The target is glycine cleavage system protein H from Bacteroidota, and the sequence used here may be just one domain of it. The site is a patch of strands and adjoining loops, where hydrophobic side chains lie among polar and acidic ones. The binder is a 114-residue nanobody, numbered sequentially along its chain without an antibody numbering scheme. Every structure and every effect on binding described here comes from computation, and none has been measured.

Target sequence: MYYTAENEWIEYNGHNAFVGICKIKLSGTNGIQNVTFCDVLSSLEQGAVIAIFHYSRSSVEVYMPVDGKIVEVNKKLLDNPSLIARSDLESTWIVKISPNAPYKREGLLQLHQYKALKKKSQGTIHG

Starting nanobody: QVQLVETGGGLVQPGGSLRLSCTASGFTFNQYFMTWYRQAPGKQRELVAVIALSNSNTNYTDSVRGRFTISRDNTKNMVYLQMNSLKPEDTAVYYCNVFSRNSWGQGTQVTVSS

Predicted complex (target, then binder):
């Protein structure tokens, strides 16, 4: 599993990958109201918005972790957006993508790199 | 740089209709979600509608559901808000926006009064 600096996770599965968000991405949010997904079959570049979670006074944007095509959106989240706020957030995927070209790992972090980055941003480790 | 220009506002009676337009430039339009916000006098700016990359995926705040329709034309870099069954509480300056860009246009005034 790989991570972005914007708190997405990506897990490759054969020719496809699952994309979700890390728990920290929802920090300071309360009371999910709705979700808007990108269109299935869209070809999107790394950094494009793929979903928006709407809260009463805020929103959380989810970004495409690598170039690719959207193959599927998680319909369970359309029916029950509160599932994204569960304690098992990393296991709840948002979209399935078909990544372009293998080895496009620019901007992806392994878990230890991701944890180190987030500790630095919070100023909790020798900042 | 991102530029957003809203047009189509005006004075209308309750029950009337208006169509707002937004011309967008300075970014790859078809790669971004677009939104309409509104701000009434003395109030905070509030989300009205959001549209993903096509006209198939839209969402609305509850107070406009069934009355307002957001749409886009990716060939013209345009976003629209069709506003039907207008009410006095819809009176506000309306802004289009692109998520994550913190760029705002001047907005367009909508006034609903008899």
């Amino acid at each position: 599993m790989y991570y972005t600096a914007e708190n997405e996770w990506i897990e490759y599965n054969g020719h496809n990958a699952f994309v979700g968000i890390c728990k920290i991405k929802l920090s300071g949010t309360n009371g999910i109201q709705n979700v808007t997904f990108c269109d299935v079959l869209s070809s999107l570049e790394q950094g494009a918005v793929i979903a928006i979670f709407h809260y009463s006074r805020s929103s959380v944007e989810v970004y495409m972790p690598v170039d690719g095509k959207i193959v599927e959106v998680n319909k369970k989240l359309l029916d029950n957006p509160s599932l994204i706020a569960r304690s098992d957030l990393e296991s709840t995927w948002i979209v399935k993508i078909s990544p372009n070209a293998p080895y496009k790992r620019e901007g992806l972090l392994q878990l230890h790199q991701y944890k180190a980055l987030k500790k630095k941003s919070q100023g909790t480790i020798h900042g | 740089q991102v530029q957003l220009v809203e047009t189509g506002g005006g004075l209308v009676q309750p029950g009337g209709s208006l169509r707002l337009s937004c011309t967008a430039s300075g970014f790859t339009f078809n790669q971004y979600f677009m939104t309409w916000y509104r701000q009434a006098p003395g109030k905070q700016r509030e989300l009205v509608a959001v549209i993903a990359l096509s006209n198939s995926n839209t969402n609305y705040t509850d107070s406009v559901r069934g009355r307002f329709t957001i749409s886009r034309d990716n060939t013209k870099n345009m976003v629209y808000l069709q506003m039907n069954s207008l009410k006095p509480e819809d009176t506000a300056v309306y802004y289009c926006n692109v998520f994550s860009r913190n760029s705002w246009g001047q907005g367009t005034q909508v006034t609903v009064s008899s």

In the starting model, binder F33 in CDR1 lies against target T36, F37, C38 and the stretch from V49 to I52, while binder Q31 reaches target S43 and L44. In CDR2, L53, S54 and N57 hydrogen bond to target D39, V50 rests on target T36 and H54, and N59 hydrogen bonds to target N34, V35 and T36. F99 in CDR3 covers target I52, S59 and E61. Each mutant is made from the running best, and every substitution is in the binder.

## Mutant 1: V50Y

V50Y likely makes the nanobody a looser binder than the starting design. The valine, in CDR2, sits against target T36 and H54, whereas the tyrosine variant cannot be placed on the target with confidence. A reasonable inference is that a large phenol ring does not fit where a compact branched side chain did. V50 stays.

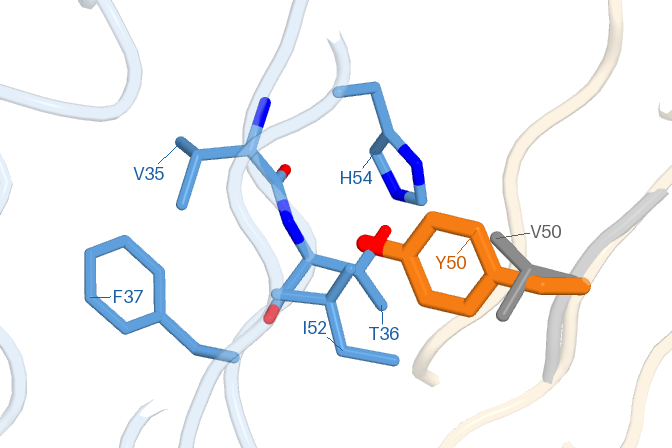
V50Y laid onto the earlier pose near target T36, I52 and H54, with the old side chain gray, the new one orange and target residues blue. The close-ups each come from a single predicted structure, whose polar contacts are dashed; the text follows the consensus of the predictions, so the two can differ.

## Mutant 2: A52Y

The interface after A52Y is predicted to be less stable. This CDR2 alanine only grazes target T36, F37, C38 and D39, and with tyrosine there is again no reliable pose. Light contact need not mean spare room: the methyl group may face a surface too close to admit a ring. A52 is kept.

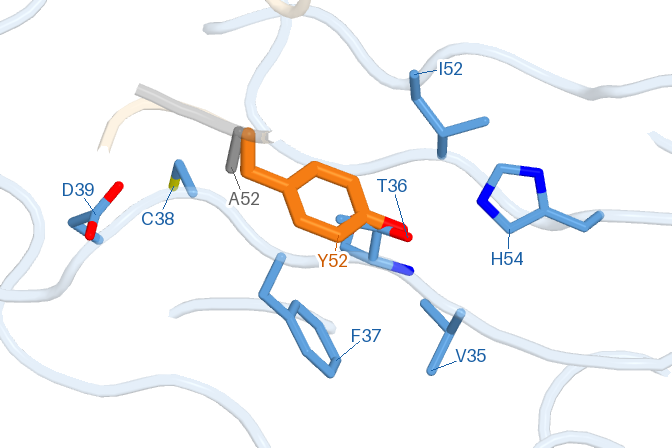
A52Y laid onto the earlier pose beside target T36, F37, C38 and D39.

## Mutant 3: T58K

The T58K variant is expected to bind more avidly than the running best. Neither threonine nor lysine at this CDR2 position holds a steady contact with the target. Nearby, binder N59 now lies against target N34, while binder F33 loses touch with target A51. These shifts do not clearly explain the gain, which may be indirect. T58K is carried forward.

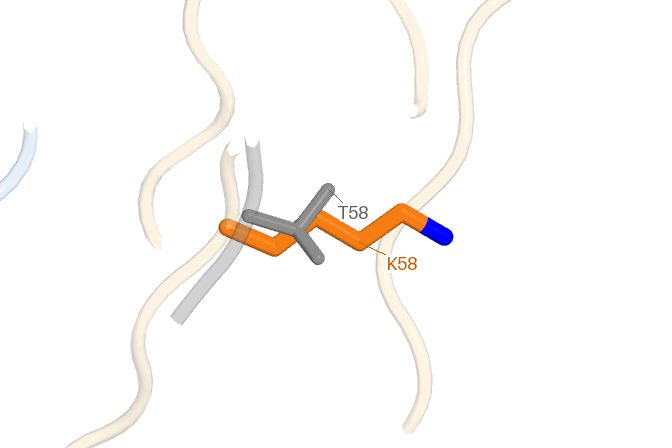
T58K, with no target residue close enough to be shown.

## Mutant 4: F99A and S100R

Predicted binding by the F99A/S100R variant surpasses that of the running best. In CDR3, F99 was resting on target I52 and E61, and the alanine only brushes these and V49. S100 had no lasting contact, but the arginine forms a salt bridge with target E6, lies against Y63 and hydrogen bonds through its backbone to E61. Binder F33 also regains target A51.

Arginine suits a surface of acids and an aromatic ring, and removing the phenylalanine may let the loop settle closer. This mutant cannot separate the two effects. Both substitutions are kept.

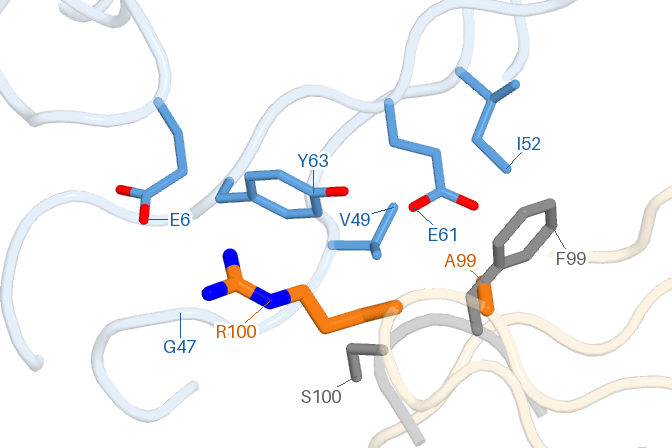
F99A and S100R among target E6, V49, I52, E61 and Y63.

## Mutant 5: R100G

R100G likely makes the binder neither tighter nor looser. Glycine gives up the salt bridge to target E6 and the contact with Y63, keeping only the backbone hydrogen bond to E61. The salt bridge therefore seems to be worth less than it looks, perhaps because exposed charges are already well served by water, or because glycine's flexibility compensates. R100 remains.

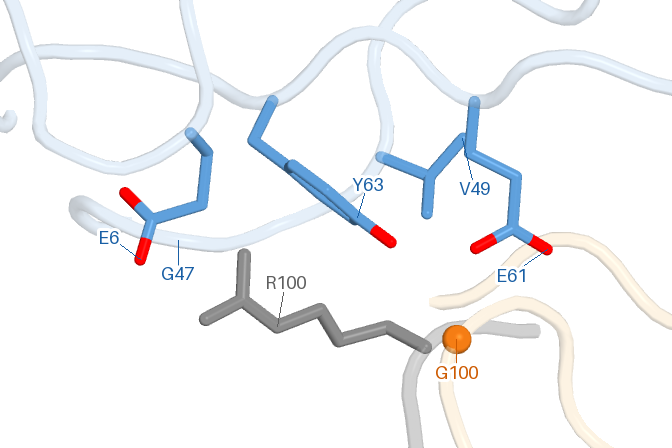
R100G near target E6, E61 and Y63.

## Mutant 6: Q31K and S56A

With Q31K and S56A together, the modelled interface is plausibly more stable. Lysine in CDR1 makes the same hydrogen bond to the backbone of target S43 that glutamine made, and alanine in CDR2 skims target D39 just as serine did. The contacts thus offer no explanation. Extra positive charge near an acidic part of the target might help, but neither substitution can be credited alone. Both go forward.

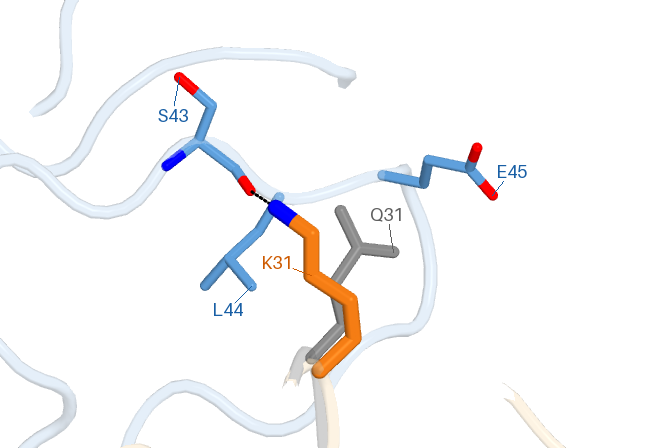
Q31K beside target S43, L44 and E45.

## Mutant 7: N30S and R100S

The N30S/R100S variant is predicted to bind less avidly than the running best. Position 30 in CDR1 has no steady target contact with either side chain. At position 100, serine keeps both the backbone hydrogen bond to target E61 and the contact with Y63, and the arginine's salt bridge to E6 is already absent from the model of the running best. No lost contact accounts for the decline, and neither substitution is adopted.

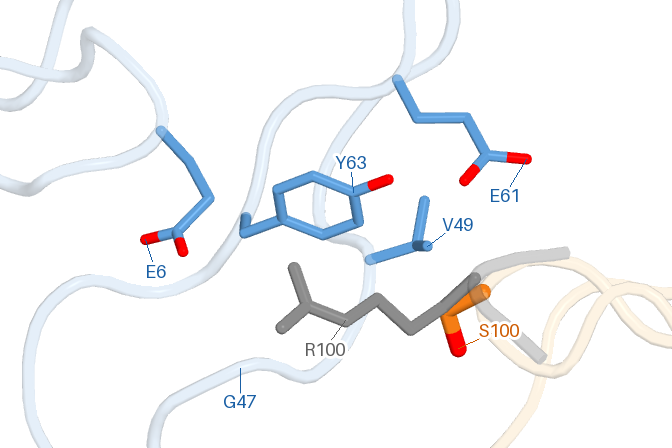
R100S, from the double mutant, near target E6, E61 and Y63.

## Mutant 8: R100S

Computed binding with R100S alone trails that of the running best. The contacts with target E61 and Y63 again survive, so the cause is unclear, but this substitution is enough to produce a decline without N30S. Lost charge or bulk is an incomplete explanation, since glycine was tolerated, although in a slightly earlier design. R100 is retained.

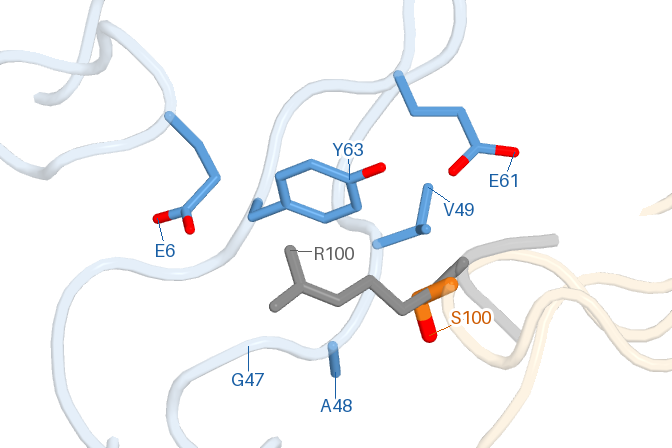
R100S with target E6, G47, V49, E61 and Y63 around it.

## Mutant 9: Y32R

Y32R is predicted to make the nanobody a much tighter binder. Neither side chain at this CDR1 position touches the target steadily, and the visible change lies elsewhere, where binder V50 gains contact with target I52. Position 32 adjoins F33, so the substitution may alter how the loop presents that ring, or its charge may favor the acidic residues of the site. Both ideas are inferences, as the contacts hardly explain so large an effect. Y32R joins the running best.

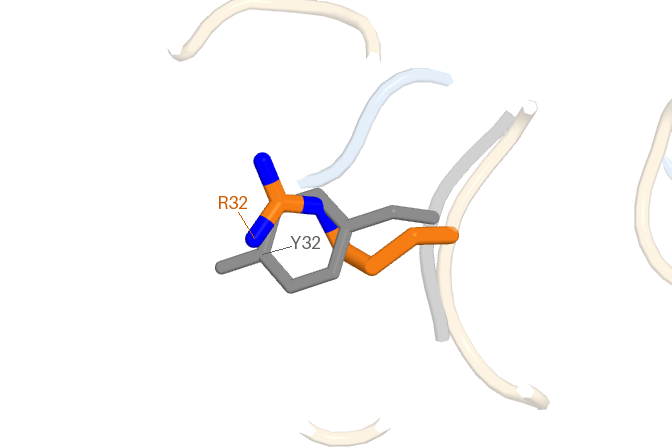
Y32R, with no target residue near enough to be drawn.

## Mutant 10: L53T

After L53T, the computed interface is plausibly less stable. The CDR2 leucine lies against target C38 and hydrogen bonds through its backbone to D39. Threonine still hydrogen bonds to D39 but loses C38, and binder K31 loses its bond to the backbone of target S43. A short polar side chain seems a poor replacement for leucine's hydrophobic cover here. L53 stays.

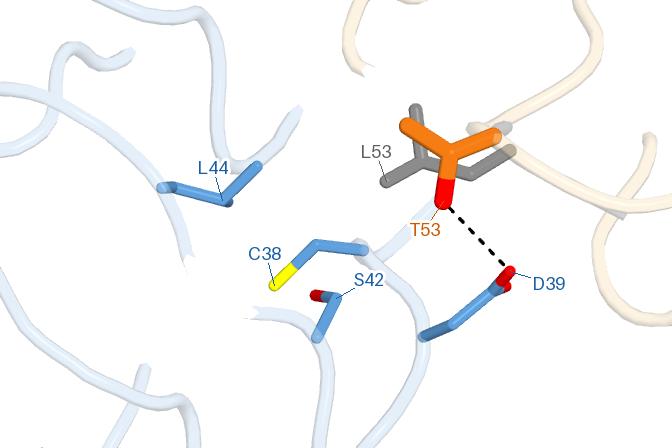
L53T beside target C38, D39, S42 and L44.

## Mutant 11: K31R and A52V

The K31R/A52V variant is expected to bind far less avidly than the running best. Beforehand, K31 bonds to the backbone of target S43 and A52 lightly meets target T36 through D39. Afterward, no trustworthy pose emerges. Crowding at position 52 is the natural suspect, given the similar result with tyrosine, but K31R is not tested alone and may contribute. Both are dropped.

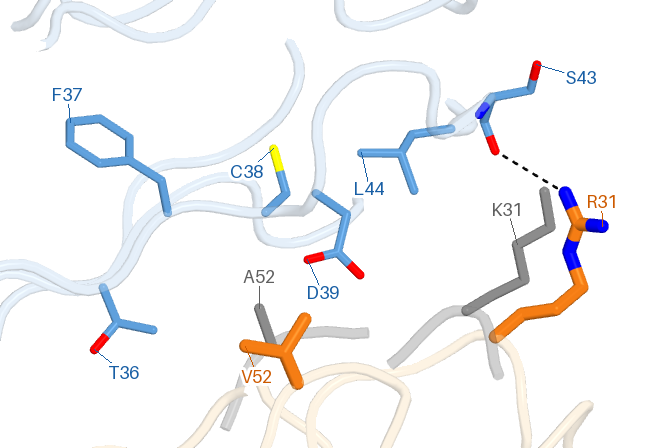
A52V and K31R with target T36, F37, C38, D39, S43 and L44.

## Mutant 12: N59R

Predicted binding by the N59R variant falls behind that of the running best. Like the asparagine, arginine at this CDR2 position touches target N34 and hydrogen bonds to the backbone of V35, and it also reaches T36 and H54. However, binder V50 loses target I52. The longer side chain may gain its contacts by displacing its neighbors, a reminder that touching more of the target need not help. N59 is kept.

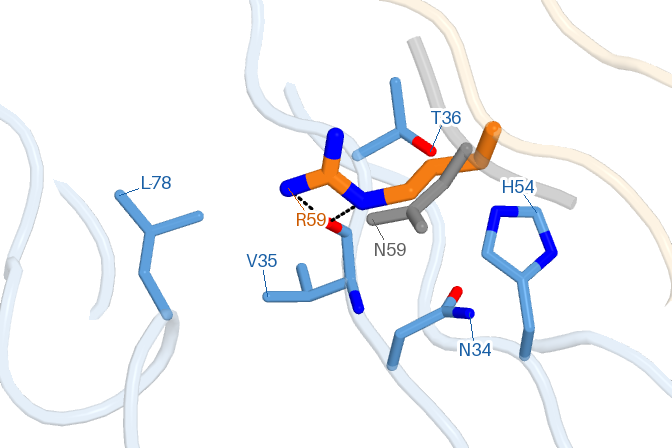
N59R near target N34, V35, T36 and H54.

## Mutant 13: L53F and R100H

L53F with R100H likely makes a much looser binder. Phenylalanine keeps leucine's contact with target C38 and its backbone bond to D39, and spreads onto D39, S42 and L44. In the current running best, R100 lies against target G47 and Y63 and hydrogen bonds to the G47 backbone. Histidine loses G47, though it keeps the backbone bond to E61 and both touches and hydrogen bonds to Y63. An oversized ring in CDR2, shorter reach in CDR3, or both could be responsible. Neither is carried forward.

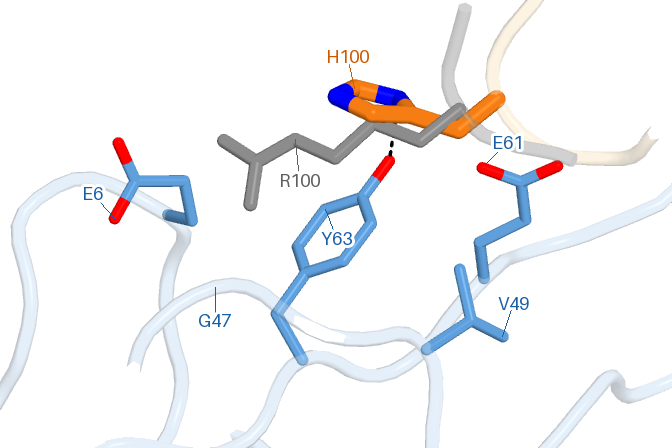
R100H among target G47, E61 and Y63.

## Mutant 14: A99L and R100V

The interface after A99L and R100V is predicted to be far less stable. Leucine extends alanine's contact with target V49 to I52 and E61, but valine holds none of arginine's contacts, including the backbone bond to E61 that even glycine kept.

Changes spread across the interface. Binder K31 gains target L44 and binder N59 bonds to target T36, while binder F33, L47 and V50 lose target A51, H54 and I52, respectively. Bulk at 99 or branching at 100 may shift CDR3 and tilt the nanobody. The running best is unchanged.

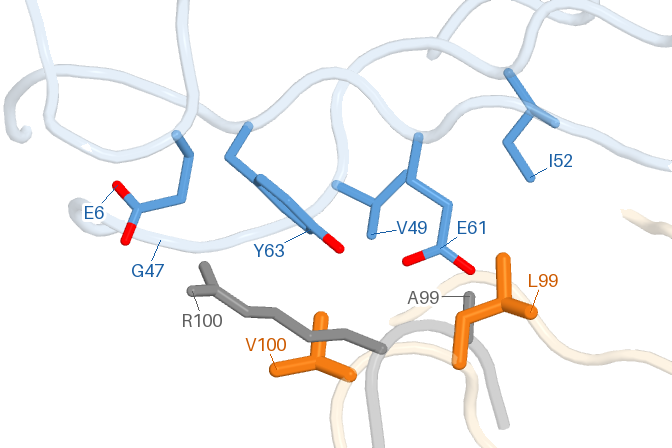
A99L and R100V near target G47, V49, I52, E61 and Y63.

## Mutant 15: N57M and R100S

The N57M/R100S variant is predicted to bind much less avidly than the running best. In CDR2, methionine trades asparagine's hydrogen bond to target D39 for nonpolar contact with F37 and D39. Serine at 100 hydrogen bonds to target E61 but loses G47 and Y63. Binder V50 and A99 also lose target I52 and V49, respectively. R100S was already unfavorable alone, and depriving a carboxylate of a donor could add to the cost, though N57M is not isolated. Both are discarded.

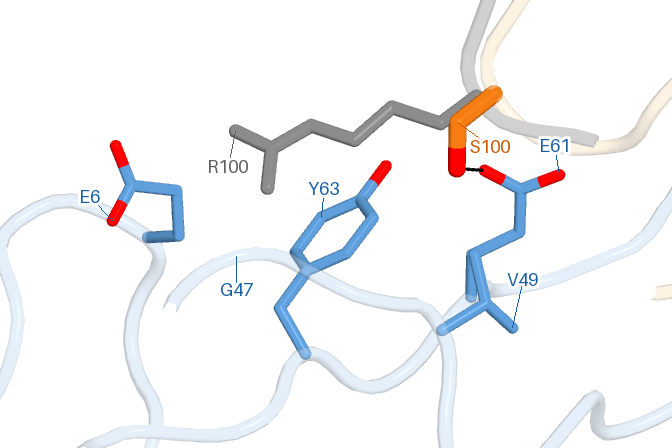
R100S, from the mutant that also carries N57M, beside target G47, E61 and Y63.

## What this target wants from a binder

The best design overall is mutant 9, which carries Q31K, Y32R, S56A, T58K, F99A and S100R. It is predicted to bind far better than the starting design, with a confidently modelled interface.

Final nanobody: QVQLVETGGGLVQPGGSLRLSCTASGFTFNKRFMTWYRQAPGKQRELVAVIALSNANKNYTDSVRGRFTISRDNTKNMVYLQMNSLKPEDTAVYYCNVARRNSWGQGTQVTVSS

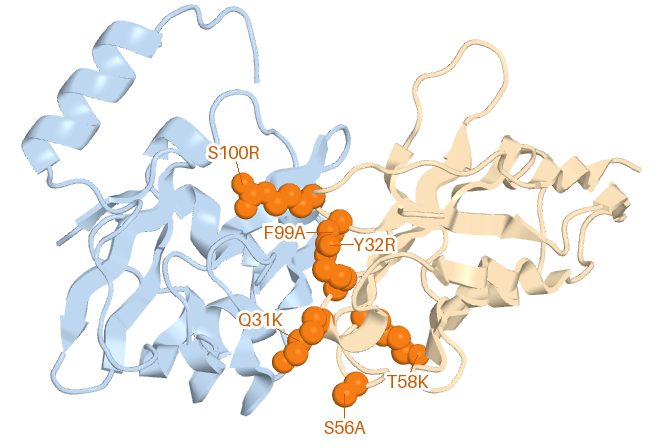
The whole final complex, with the target pale blue, the binder pale orange and side chains that differ from the start as orange spheres.

The predicted interface centers on binder F33, never substituted here, whose ring covers target T36 to C38 and V49 to I52. Around it, the predictions favor modest nonpolar side chains: V50 on target T36 and I52, a small A52, L53 on target C38 and A99 on target V49.

Polar groups hold the edges. Target D39 takes hydrogen bonds from binder S54, N57 and the L53 backbone, while binder K31 and N59 bond to the backbone of target S43 and V35. In the framework, binder Y60, T61 and D62 meet target Q33 and N34, and L47 rests on target H54. At binder position 100, the backbone bonds to target E61 and arginine reaches target G47 and Y63, although glycine did about as well when tried.

The predictions also favor arginine at binder position 32 and lysine at 58, despite their lack of steady contact. They disfavor tyrosine at 50 or 52, threonine at 53, arginine at 59 and serine at 100. With less certainty, because these came in pairs, they caution against valine at 52, added bulk at 53 or 99, and loss of the hydrogen-bond donor at 57.